Changing the interface of an antibody Fv against Nse1

The target is non-structural maintenance of chromosomes element 1 (Nse1) from Schizosaccharomyces pombe, a subunit of the Smc5/6 complex. The site spans helices and strands in the N-terminal part of the protein and a loop-rich surface nearer the C terminus.

Target sequence: MEKERQDGLSDKHKFILQYIMCRTAGVDNEQVRELVQEQYGETATVEDVINELNNSLHNFDFKIKRVQDQLDGRLTLHFQNLSGDPVSQMATPYPPVQIELMRKIIEWIMKCDDYQYSLTTLQIQKLSRKEMGLAPSVIESHLHTFERDGWLRQREGIWTFTNHALAELDAYLHNEYESNLYECNACREIVIAGYVCDCGYCLHVYCCKHLAHVNCINCNTPWANATVIGRW

Starting Fv sequence: VH: QVQLQQSGPRLVRPSQTLSLTCAISGDSVSSDSAAWSWIRQSPSRGLEWLGRTYYRHKWYNDYAVSVKSRITVNPDTSRNQFTLQLNSVTPEDTALYYCARGYEYVSGSYPFDYWGQGTLVTVSS VL: QSALTQPASVSGSPGQSITISCTGTSSDVGAWNYVSWYQQHPDKAPKVLLYDVSNRPSGVSSRFSGSKSGNTASLTISGLQAEDQADYHCSSYTTSWTLVFGGGTKLTVL

Predicted complex (target, then binder):
């Protein structure tokens, strides 16, 4: 059993890192904060431990990203591989047809009409038949796999990216779908659940809760008139 | 533990460029949870935020209106530091200059949780 | 001249509660719930006490609390202690995503 640290990480840092790595869909920030306090004492902060881990991980093209949920603001921590093709890395040992389907679903979500950044099961079935020749039952099976593995989530048959997928795909989406993106004016992160004013000012649902009054701060138009991004 | 170490000259002549450097340890200047600011303090104006640099999918800068025409804040990822350049200084730019990390506790909010030691810069003619 | 207005000084006795105000406009304090408070002891850099109006970072005493109404934010220090003697600064984001500070308040503990 090896106990040595080659990059200066303590046994306690390694424990925290392994805890996060084993939870590929992300881990609640508060759970990690409790572990940090148990391992390092009550004055230790999760922020310092994560920063120290990231300093060591950077040289290997890994990082731990803290992601804020666009609806309720919950913070989760996600272990990321920064190298290579994110879609290929998401596609663990998927067959080639599932990899191709995932690339298409990403495209269809990003190119949705009407700011929806989500697709119904029926929309995915119709598009996959048209563009890939796949049967509806095959699509339902593949969607179930993507949901189980934490890449897509659905509510009442409406599918979109998980927070894990958004974190892993961030660079890919910016590189391949720059003209289809909305970014939050408060935090600069991609918006798939939020609001956009006619003037172009855009906020996540959660970031909008920090707006102290009811009008857009850029053009003073009532925020109630803003276009909804996403289905939530 | 995050530490910010400042360096740069303490005396600058009017009309010249003030240049300060802030070296970062315990974090990365390209952290997507941080924004890196310069703040100065003087008896007449108190604390004054000057500007920041930060990385998300690309590098962003925001600058205070009062100095926007004269200021540049640049990251240096190879040395893990960021710099302030303030052009065309006058005696009113005499102040104690701090660098600071803004850490994202919630989306869009960057309270300053770590500060450099401060550099007193005198602009004297 | 600072963009946000704070009283120049306040004082209190050990064990008392004091409140420091920070008044801005609809284009800063009134626009966002992004008000922060900093404590600064002599010859030291500021230290964050509160962010987003009322949230305490880890390690900050629950004796510090914050609130906001309209264009005015408030810092309350309960159970005043000698070590609370310091300068206190508020900050807020503006509608153009720049940041402004108050003029600072010197707290004297009697």
């Amino acid at each position: 059993m090896e106990k040595e640290r080659q990059d200066g990480l303590s046994d306690k840092h390694k424990f925290i890192l392994q805890y996060i790595m084993c939870r590929t869909a992300g881990v609640d920030n508060e759970q990690v904060r409790e572990l940090v306090q148990e391992q390092y004492g009550e004055t230790a902060t999760v922020e310092d431990v994560i920063n120290e881990l990231n300093n060591s991980l950077h040289n290997f093209d890994f990082k731990i990203k803290r992601v804020q949920d666009q609806l309720d603001g919950r913070l989760t921590l996600h272990f990321q591989n920064l190298s290579g093709d994110p879609v290929s890395q998401m596609a663990t040992p998927y067959p080639p047809v599932q990899i191709e389907l995932m690339r298409k679903i990403i495209e269809w979500i990003m190119k949705c009409d009407d700011y929806q950044y989500s697709l119904t099961t029926l929309q995915i079935q119709k598009l996959s038949r048209k563009e890939m020749g796949l049967a509806p039952s095959v699509i339902e099976s593949h969607l179930h796999t993507f949901e189980r593995d934490g890449w897509l989530r659905q509510r009442e048959g409406i599918w979109t990216f998980t927070n894990h997928a958004l974190a892993e795909l961030d660079a890919y989406l910016h590189n391949e779908y720059e003209s289809n993106l909305y970014e939050c004016n408060a935090c600069r992160e991609i918006v798939i659940a939020g609001y956009v004013c006619d003037c172009g000012y855009c906020l996540h649902v959660y970031c909008c809760k920090h707006l102290a009054h009811v009008n857009c701060i850029n053009c003073n138009t009532p925020w109630a008139n803003a276009t909804v991004i996403g289905r939530w | 533990q995050v530490q910010l170490q400042q360096s740069g000259p303490r005396l600058v002549r009017p009309s010249q460029t003030l240049s300060l450097t802030c070296a970062i340890s315990g974090d990365s200047v390209s952290s997507d949870s941080a924004a890196w600011s310069w703040i100065r303090q003087s008896p007449s104006r108190g604390l004054e935020w000057l500007g920041r640099t930060y990385y998300r999918h690309k590098w962003y800068n925001d600058y205070a209106v009062s100095v926007k025409s004269r200021i540049t804040v640049n990251p240096d990822t190879s040395r893990n530091q960021f710099t302030l350049q303030l052009n065309s200084v006058t005696p009113e730019d005499t102040a104690l200059y701090y660098c600071a990390r803004g850490y994202e506790y919630v989306s869009g909010s960057y309270p300053f949780d770590y500060w450099g030691q401060g550099t007193l810069v005198t602009v004297s003619s | 001249q600072s963009a946000l207005t704070q009283p120049a000084s306040v004082s209190g006795s050990p064990g008392q509660s004091i409140t420091i105000s920070c008044t801005g406009t609809s284009s800063d304090v009134g626009a966002w719930n992004y008000v922060s408070w900093y404590q600064q002891h002599p010859d030291k850099a500021p230290k964050v006490l509160l962010y987003d109006v009322s949230n305490r970072p880890s390690g900050v005493s629950s004796r510090f609390s914050g609130s906001k109404s309209g264009n005015t934010a408030s810092l309350t220090i309960s159970g005043l202690q000698a070590e609370d003697q310091a300068d206190y600064h508020c900050s807020s984001y503006t509608t153009s995503w720049t940041l402004v500070f108050g003029g600072g308040t010197k707290l004297t503990v009697l």

Binder residues carry the prefix VH or VL, and residues without a prefix belong to Nse1. Numbering runs sequentially along each chain. Every structure and every effect on binding described here is computed, not measured. Each variant is made from the current lead, the best design so far, and compared with it.

The first variant combines VH V106W with VL Y34N, and predicted binding is essentially unchanged. In CDR-H3, the valine only grazes Q68, Y206 and H210, whereas the larger tryptophan reaches L75. In CDR-L1, the asparagine gives up the tyrosine's packing against H210, although VH S107 now engages that histidine. The gains and losses may cancel. The starting design remains the current lead.

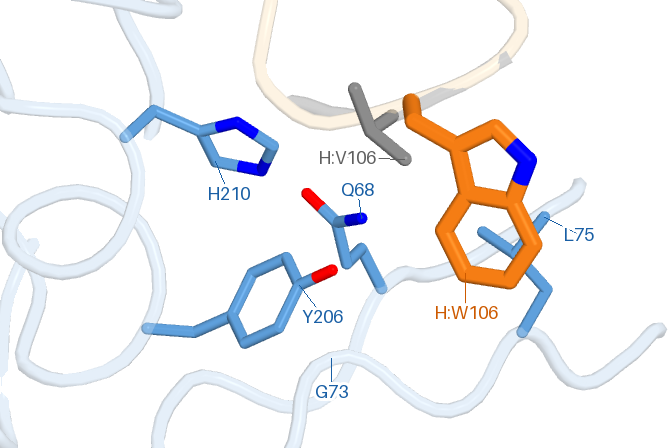
VH V106W near Q68, L75, Y206 and H210, with the old side chain in gray, the new one in orange and target residues in blue. Each close-up shows one of several predicted models, with close polar atoms joined by dashes; some don't hold up in repeat predictions, and the text doesn't count them.

With VH S107T and VL W97Y, predicted affinity increases. The threonine still hydrogen-bonds to Q68 and rests against C187, as the serine does, and it adds packing against Q68. In CDR-L3, the tryptophan lies against A186, while the tyrosine hydrogen-bonds to that residue's backbone. Either the added methyl group or the new polar contact could account for the gain. Both changes are carried forward.

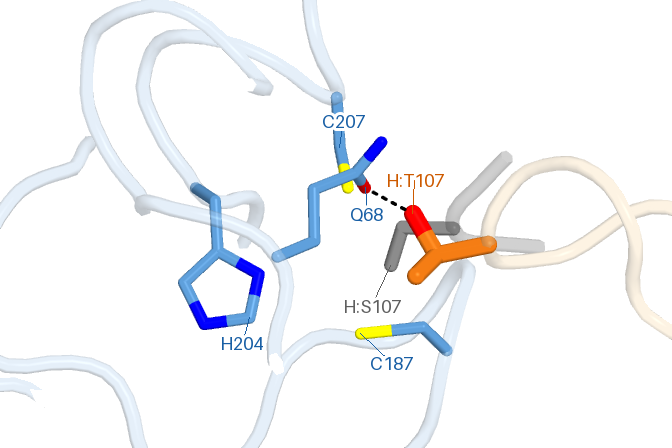
VH S107T beside Q68, C187, H204 and C207.

VH E104V alone leaves computed binding about where it was. Both residues hydrogen-bond to R66 through their backbone, which suggests that the glutamate's charge matters little. Elsewhere, VH T107 loses contacts with Q68 while the backbone of VH V106 gains one. The change is not kept.

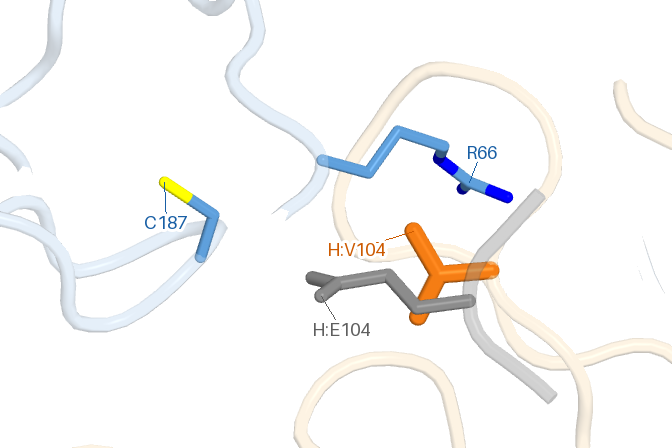
VH E104V with R66 and C187.

The variant carrying VH Y60Q and VL Y34R is a poorer predicted binder. VH Y60 hydrogen-bonds to E183 and lies against R188, but the glutamine hardly reaches R188. The new arginine does not reproduce the packing of VL Y34 against H210. The binder also shifts, and VH Y54 and VH H57 lose their hydrogen bonds to the target. Because both aromatic rings go at once, neither change can be blamed alone, and the current lead stands.

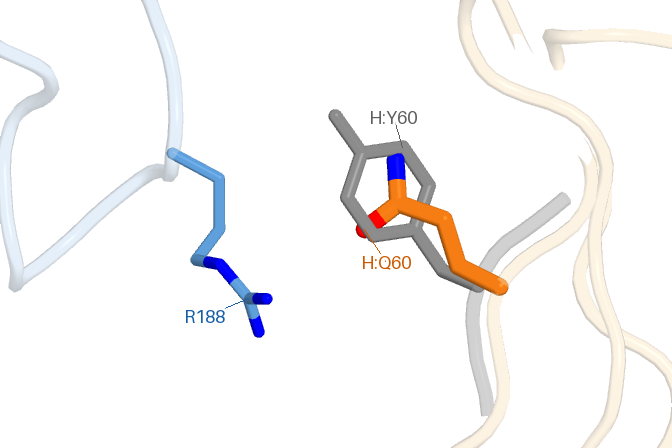
VH Y60Q next to R188, with the old binder laid onto the new pose.

Computed binding goes up when the reversion VH T107S is paired with VL T95R. The serine retains a hydrogen bond to Q68 and contact with C187, so the threonine's extra packing appears dispensable. The arginine lies against I217, like the threonine it replaces, and also donates a hydrogen bond to the I217 backbone. That bond may help, though its effect is not isolated. This variant becomes the current lead.

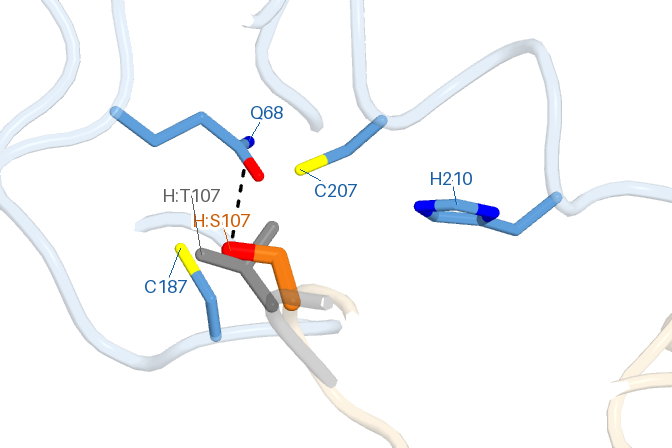
VH T107S among Q68, C187, C207 and H210.

Next come VH V106T and the reversion VL R95T, and the modelled interface improves. The direct contacts do not explain why: VH T106 touches H210 more lightly than the valine does, and VL T95 keeps the packing against I217 but loses the hydrogen bond. Nearby, VL W32 gains contact with L203, and VL Y97 moves from A186 to N185, so the benefit may lie in how the loops settle. Both changes are kept, leaving a lead that differs from the start only by VH V106T and VL W97Y.

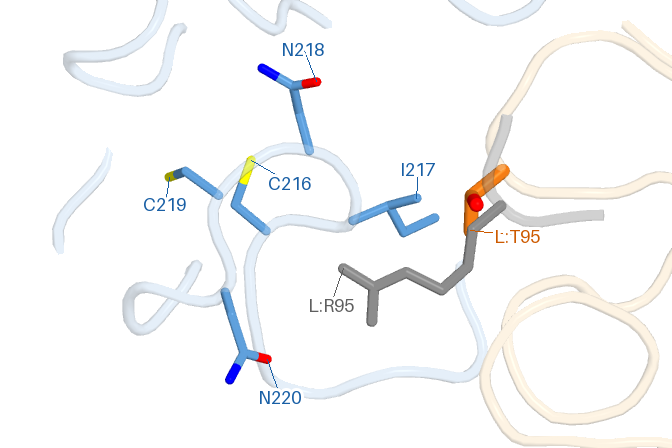
VL R95T alongside the target segment from C216 to N220.

With the single change VL T98D, predicted affinity decreases. Neither residue makes a lasting contact with Nse1, so the effect is probably indirect. The neighbouring VL Y97 slips from N185 back to A186, perhaps because the new charge disturbs CDR-L3. A salt bridge also appears between VH D62 and R188, showing that an attractive new contact can accompany an overall loss. The threonine stays.

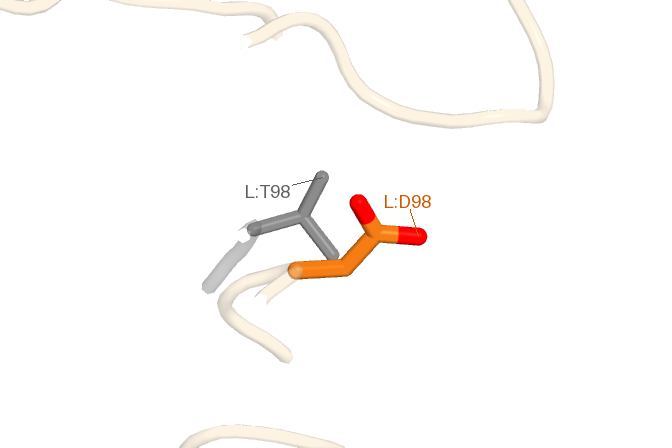
VL T98D, with no target residue close enough to be drawn.

Combining VH D32T with VH Y105N greatly reduces predicted binding. The aspartate in CDR-H1 forms salt bridges with K63 and K65. The threonine still hydrogen-bonds to K63 and packs against it, but cannot balance the charge of either lysine. At VH position 105, both residues touch the target only lightly. The pose shifts and CDR-H2 loses contacts with E183 and R188. Lost charge pairing is a plausible cause, although the tyrosine may also support the shape of CDR-H3. Neither change is kept.

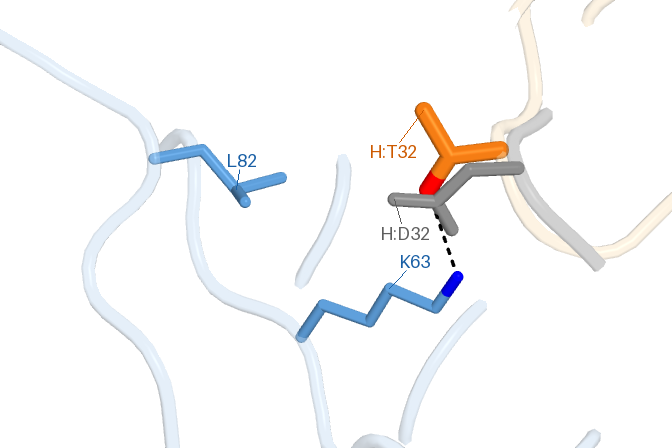
VH D32T near K63 and L82, with the old binder superimposed on the new pose.

When VH E104Q is made together with VH Y105P, the modelled interface deteriorates sharply. In the current lead, the backbone of VH E104 hydrogen-bonds to R66, and VH Y105 brushes the same residue. The variant cannot be placed reliably on the target, so its contacts cannot be read. Proline restricts the backbone and lacks an amide hydrogen, which could distort a loop that binds through its main chain. The pair is discarded.

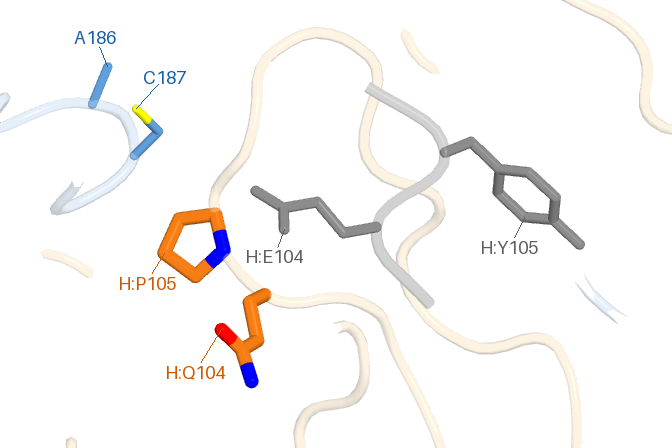
VH Y105P and VH E104Q with A186 and C187, the old binder being laid onto the new pose.

Pairing VH H57Y with VH E104Q gives a better predicted binder. The histidine hydrogen-bonds to H174 and E183, while the larger tyrosine gives up those bonds and lies across A171 and H174 on a target helix. VH R56 gains a salt bridge with E189 and VH D62 gains one with R188, although VH R52 comes close to the like charge of R188. VH Q104 preserves the backbone bond to R66, and its acceptance here points to proline as the likelier problem in the previous variant. The gain cannot be assigned to either change alone, and both enter the current lead.

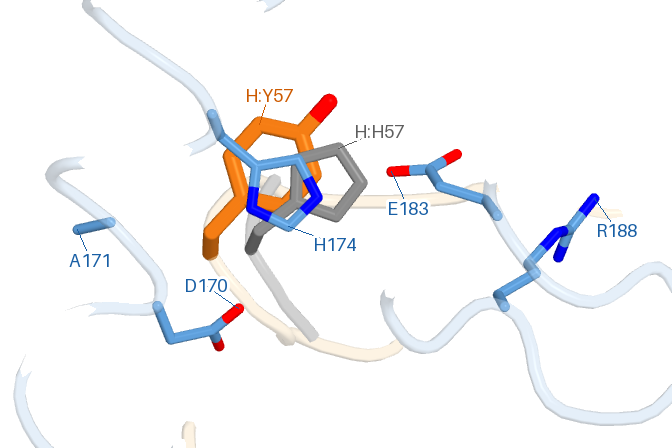
VH H57Y with D170, A171, H174, E183 and R188.

After VH T106G, computed binding goes down slightly. The threonine only skims Q68 and H210, so little direct contact is removed. However, VH S107 loses its backbone hydrogen bond to Q68, and the salt bridge from VH R56 to E189 disappears. Glycine's flexibility may leave the loop less well positioned. The threonine is retained.

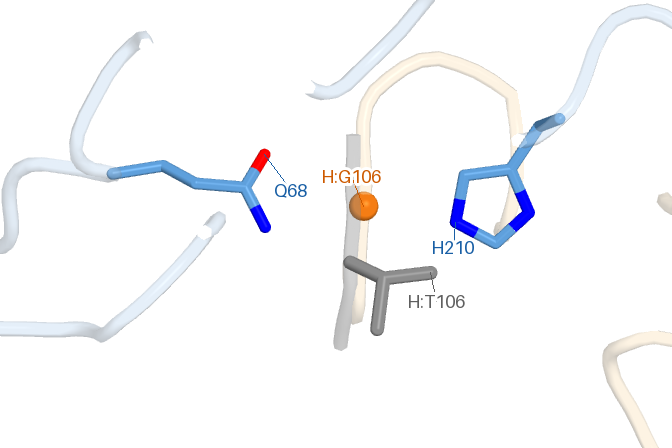
VH T106G beside Q68 and H210.

A variant with VH Y57H, VH D62Y and VH T106G shows about the same predicted binding as the current lead. The histidine exchanges contact with A171 for a hydrogen bond to E183. At framework position VH 62, the tyrosine replaces the salt bridge to R188 with a hydrogen bond. The glycine's backbone bonds to Q68 in place of that of VH S107. These exchanges seem to balance, and the lead does not change.

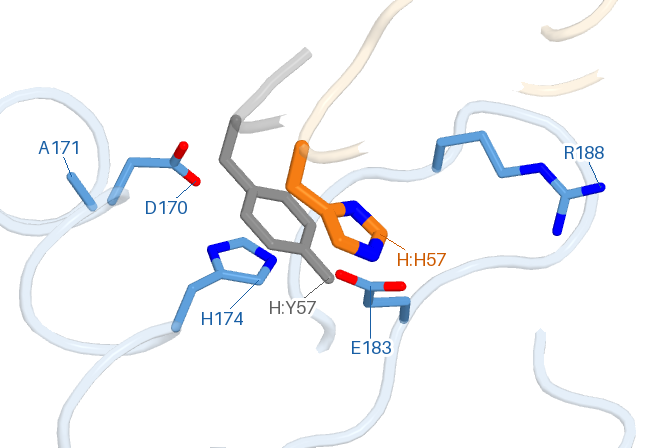
VH Y57H near A171, H174, E183 and R188.

With VH Y60Q and VH S107I, predicted affinity decreases steeply. The glutamine again fails to replace the tyrosine's packing against R188. The isoleucine keeps the backbone bond to Q68 and adds contact with C187, Y206 and C207, but more contact need not mean a better fit. Its bulk may be awkward where serine and threonine are accepted. VH Y60Q has now appeared in two unfavorable pairs, which casts suspicion on it without isolating it. Neither change is carried forward.

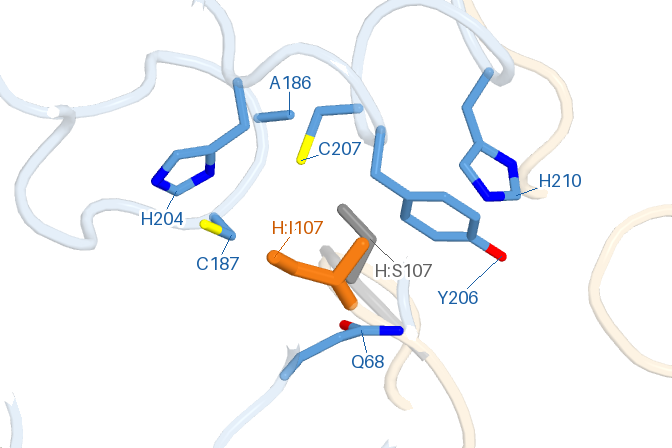
VH S107I among Q68, C187, Y206, C207 and H210.

Making VH D62Y and VH T106G together slightly reduces predicted binding. The salt bridge to R188 again becomes a hydrogen bond, and the glycine again takes over the backbone bond to Q68. The outcome resembles that of VH T106G alone, suggesting that VH D62Y has little net effect. This variant differs from the roughly neutral triple change only in having tyrosine at VH position 57, so tyrosine shows no advantage over histidine in this setting. The current lead is kept.

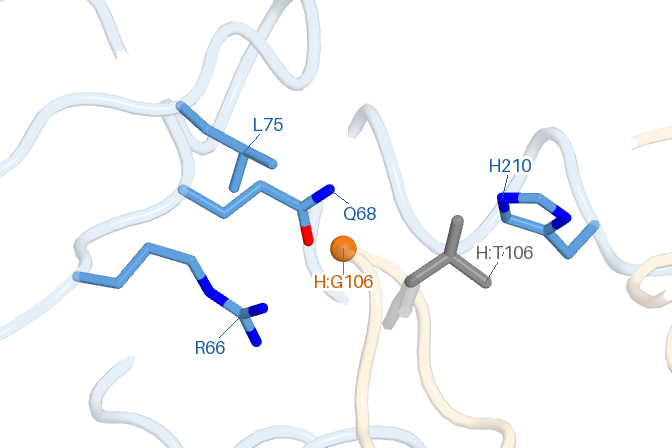
VH T106G with R66, Q68, L75 and H210.

The best design overall is the lead established by VH H57Y and VH E104Q, which also carries VH V106T and VL W97Y. It is a far better predicted binder than the starting Fv, and its interface is modelled with confidence.

Final Fv sequence: VH: QVQLQQSGPRLVRPSQTLSLTCAISGDSVSSDSAAWSWIRQSPSRGLEWLGRTYYRYKWYNDYAVSVKSRITVNPDTSRNQFTLQLNSVTPEDTALYYCARGYQYTSGSYPFDYWGQGTLVTVSS VL: QSALTQPASVSGSPGQSITISCTGTSSDVGAWNYVSWYQQHPDKAPKVLLYDVSNRPSGVSSRFSGSKSGNTASLTISGLQAEDQADYHCSSYTTSYTLVFGGGTKLTVL

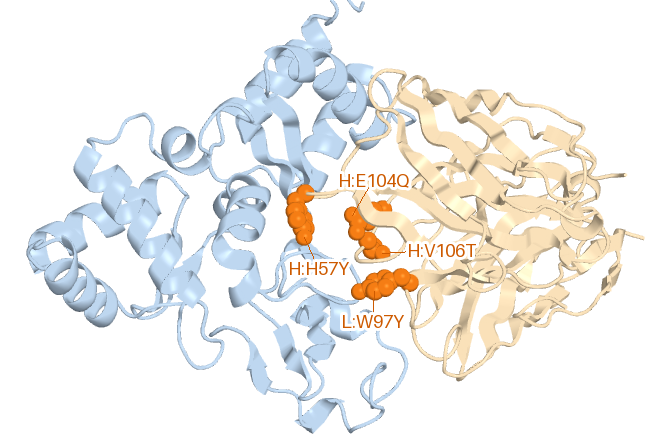
The whole final complex, with Nse1 in pale blue, the binder in pale orange and the side chains that differ from the start as orange spheres.

The predictions favor a binder that meets the charged parts of Nse1 with complementary charges and tyrosines. An acidic VH D32 faces K63, a basic VH R56 faces E189, and VH Y54, VH Y60 and VH D62 surround R188. A ring at VH position 57, either tyrosine or histidine, covers H174. CDR-H3 holds R66 and Q68 mainly through its backbone, and it accepts glutamate, valine or glutamine at VH position 104. The best combination has threonine at VH position 106 and a small hydroxyl side chain at VH position 107.

On the light chain, the favored arrangement spreads the large ring of VL W32 over A186, L203, H210, L211 and I217, flanked by backbone bonds from VL A31 to A212 and from VL N33 to H210. These three positions are untested, so their importance is inferred from structure alone. VL Y97 adds a ring that can both pack and hydrogen-bond at N185. The predictions argue against aspartate at VL position 98 and, mildly, glycine at VH position 106. With less certainty, because the evidence comes from paired changes, they also disfavor removing the charge of VH D32, replacing VH Y60 or VH Y105 (the latter especially with proline), adding bulk beyond threonine at VH position 107, and placing arginine at VL position 34.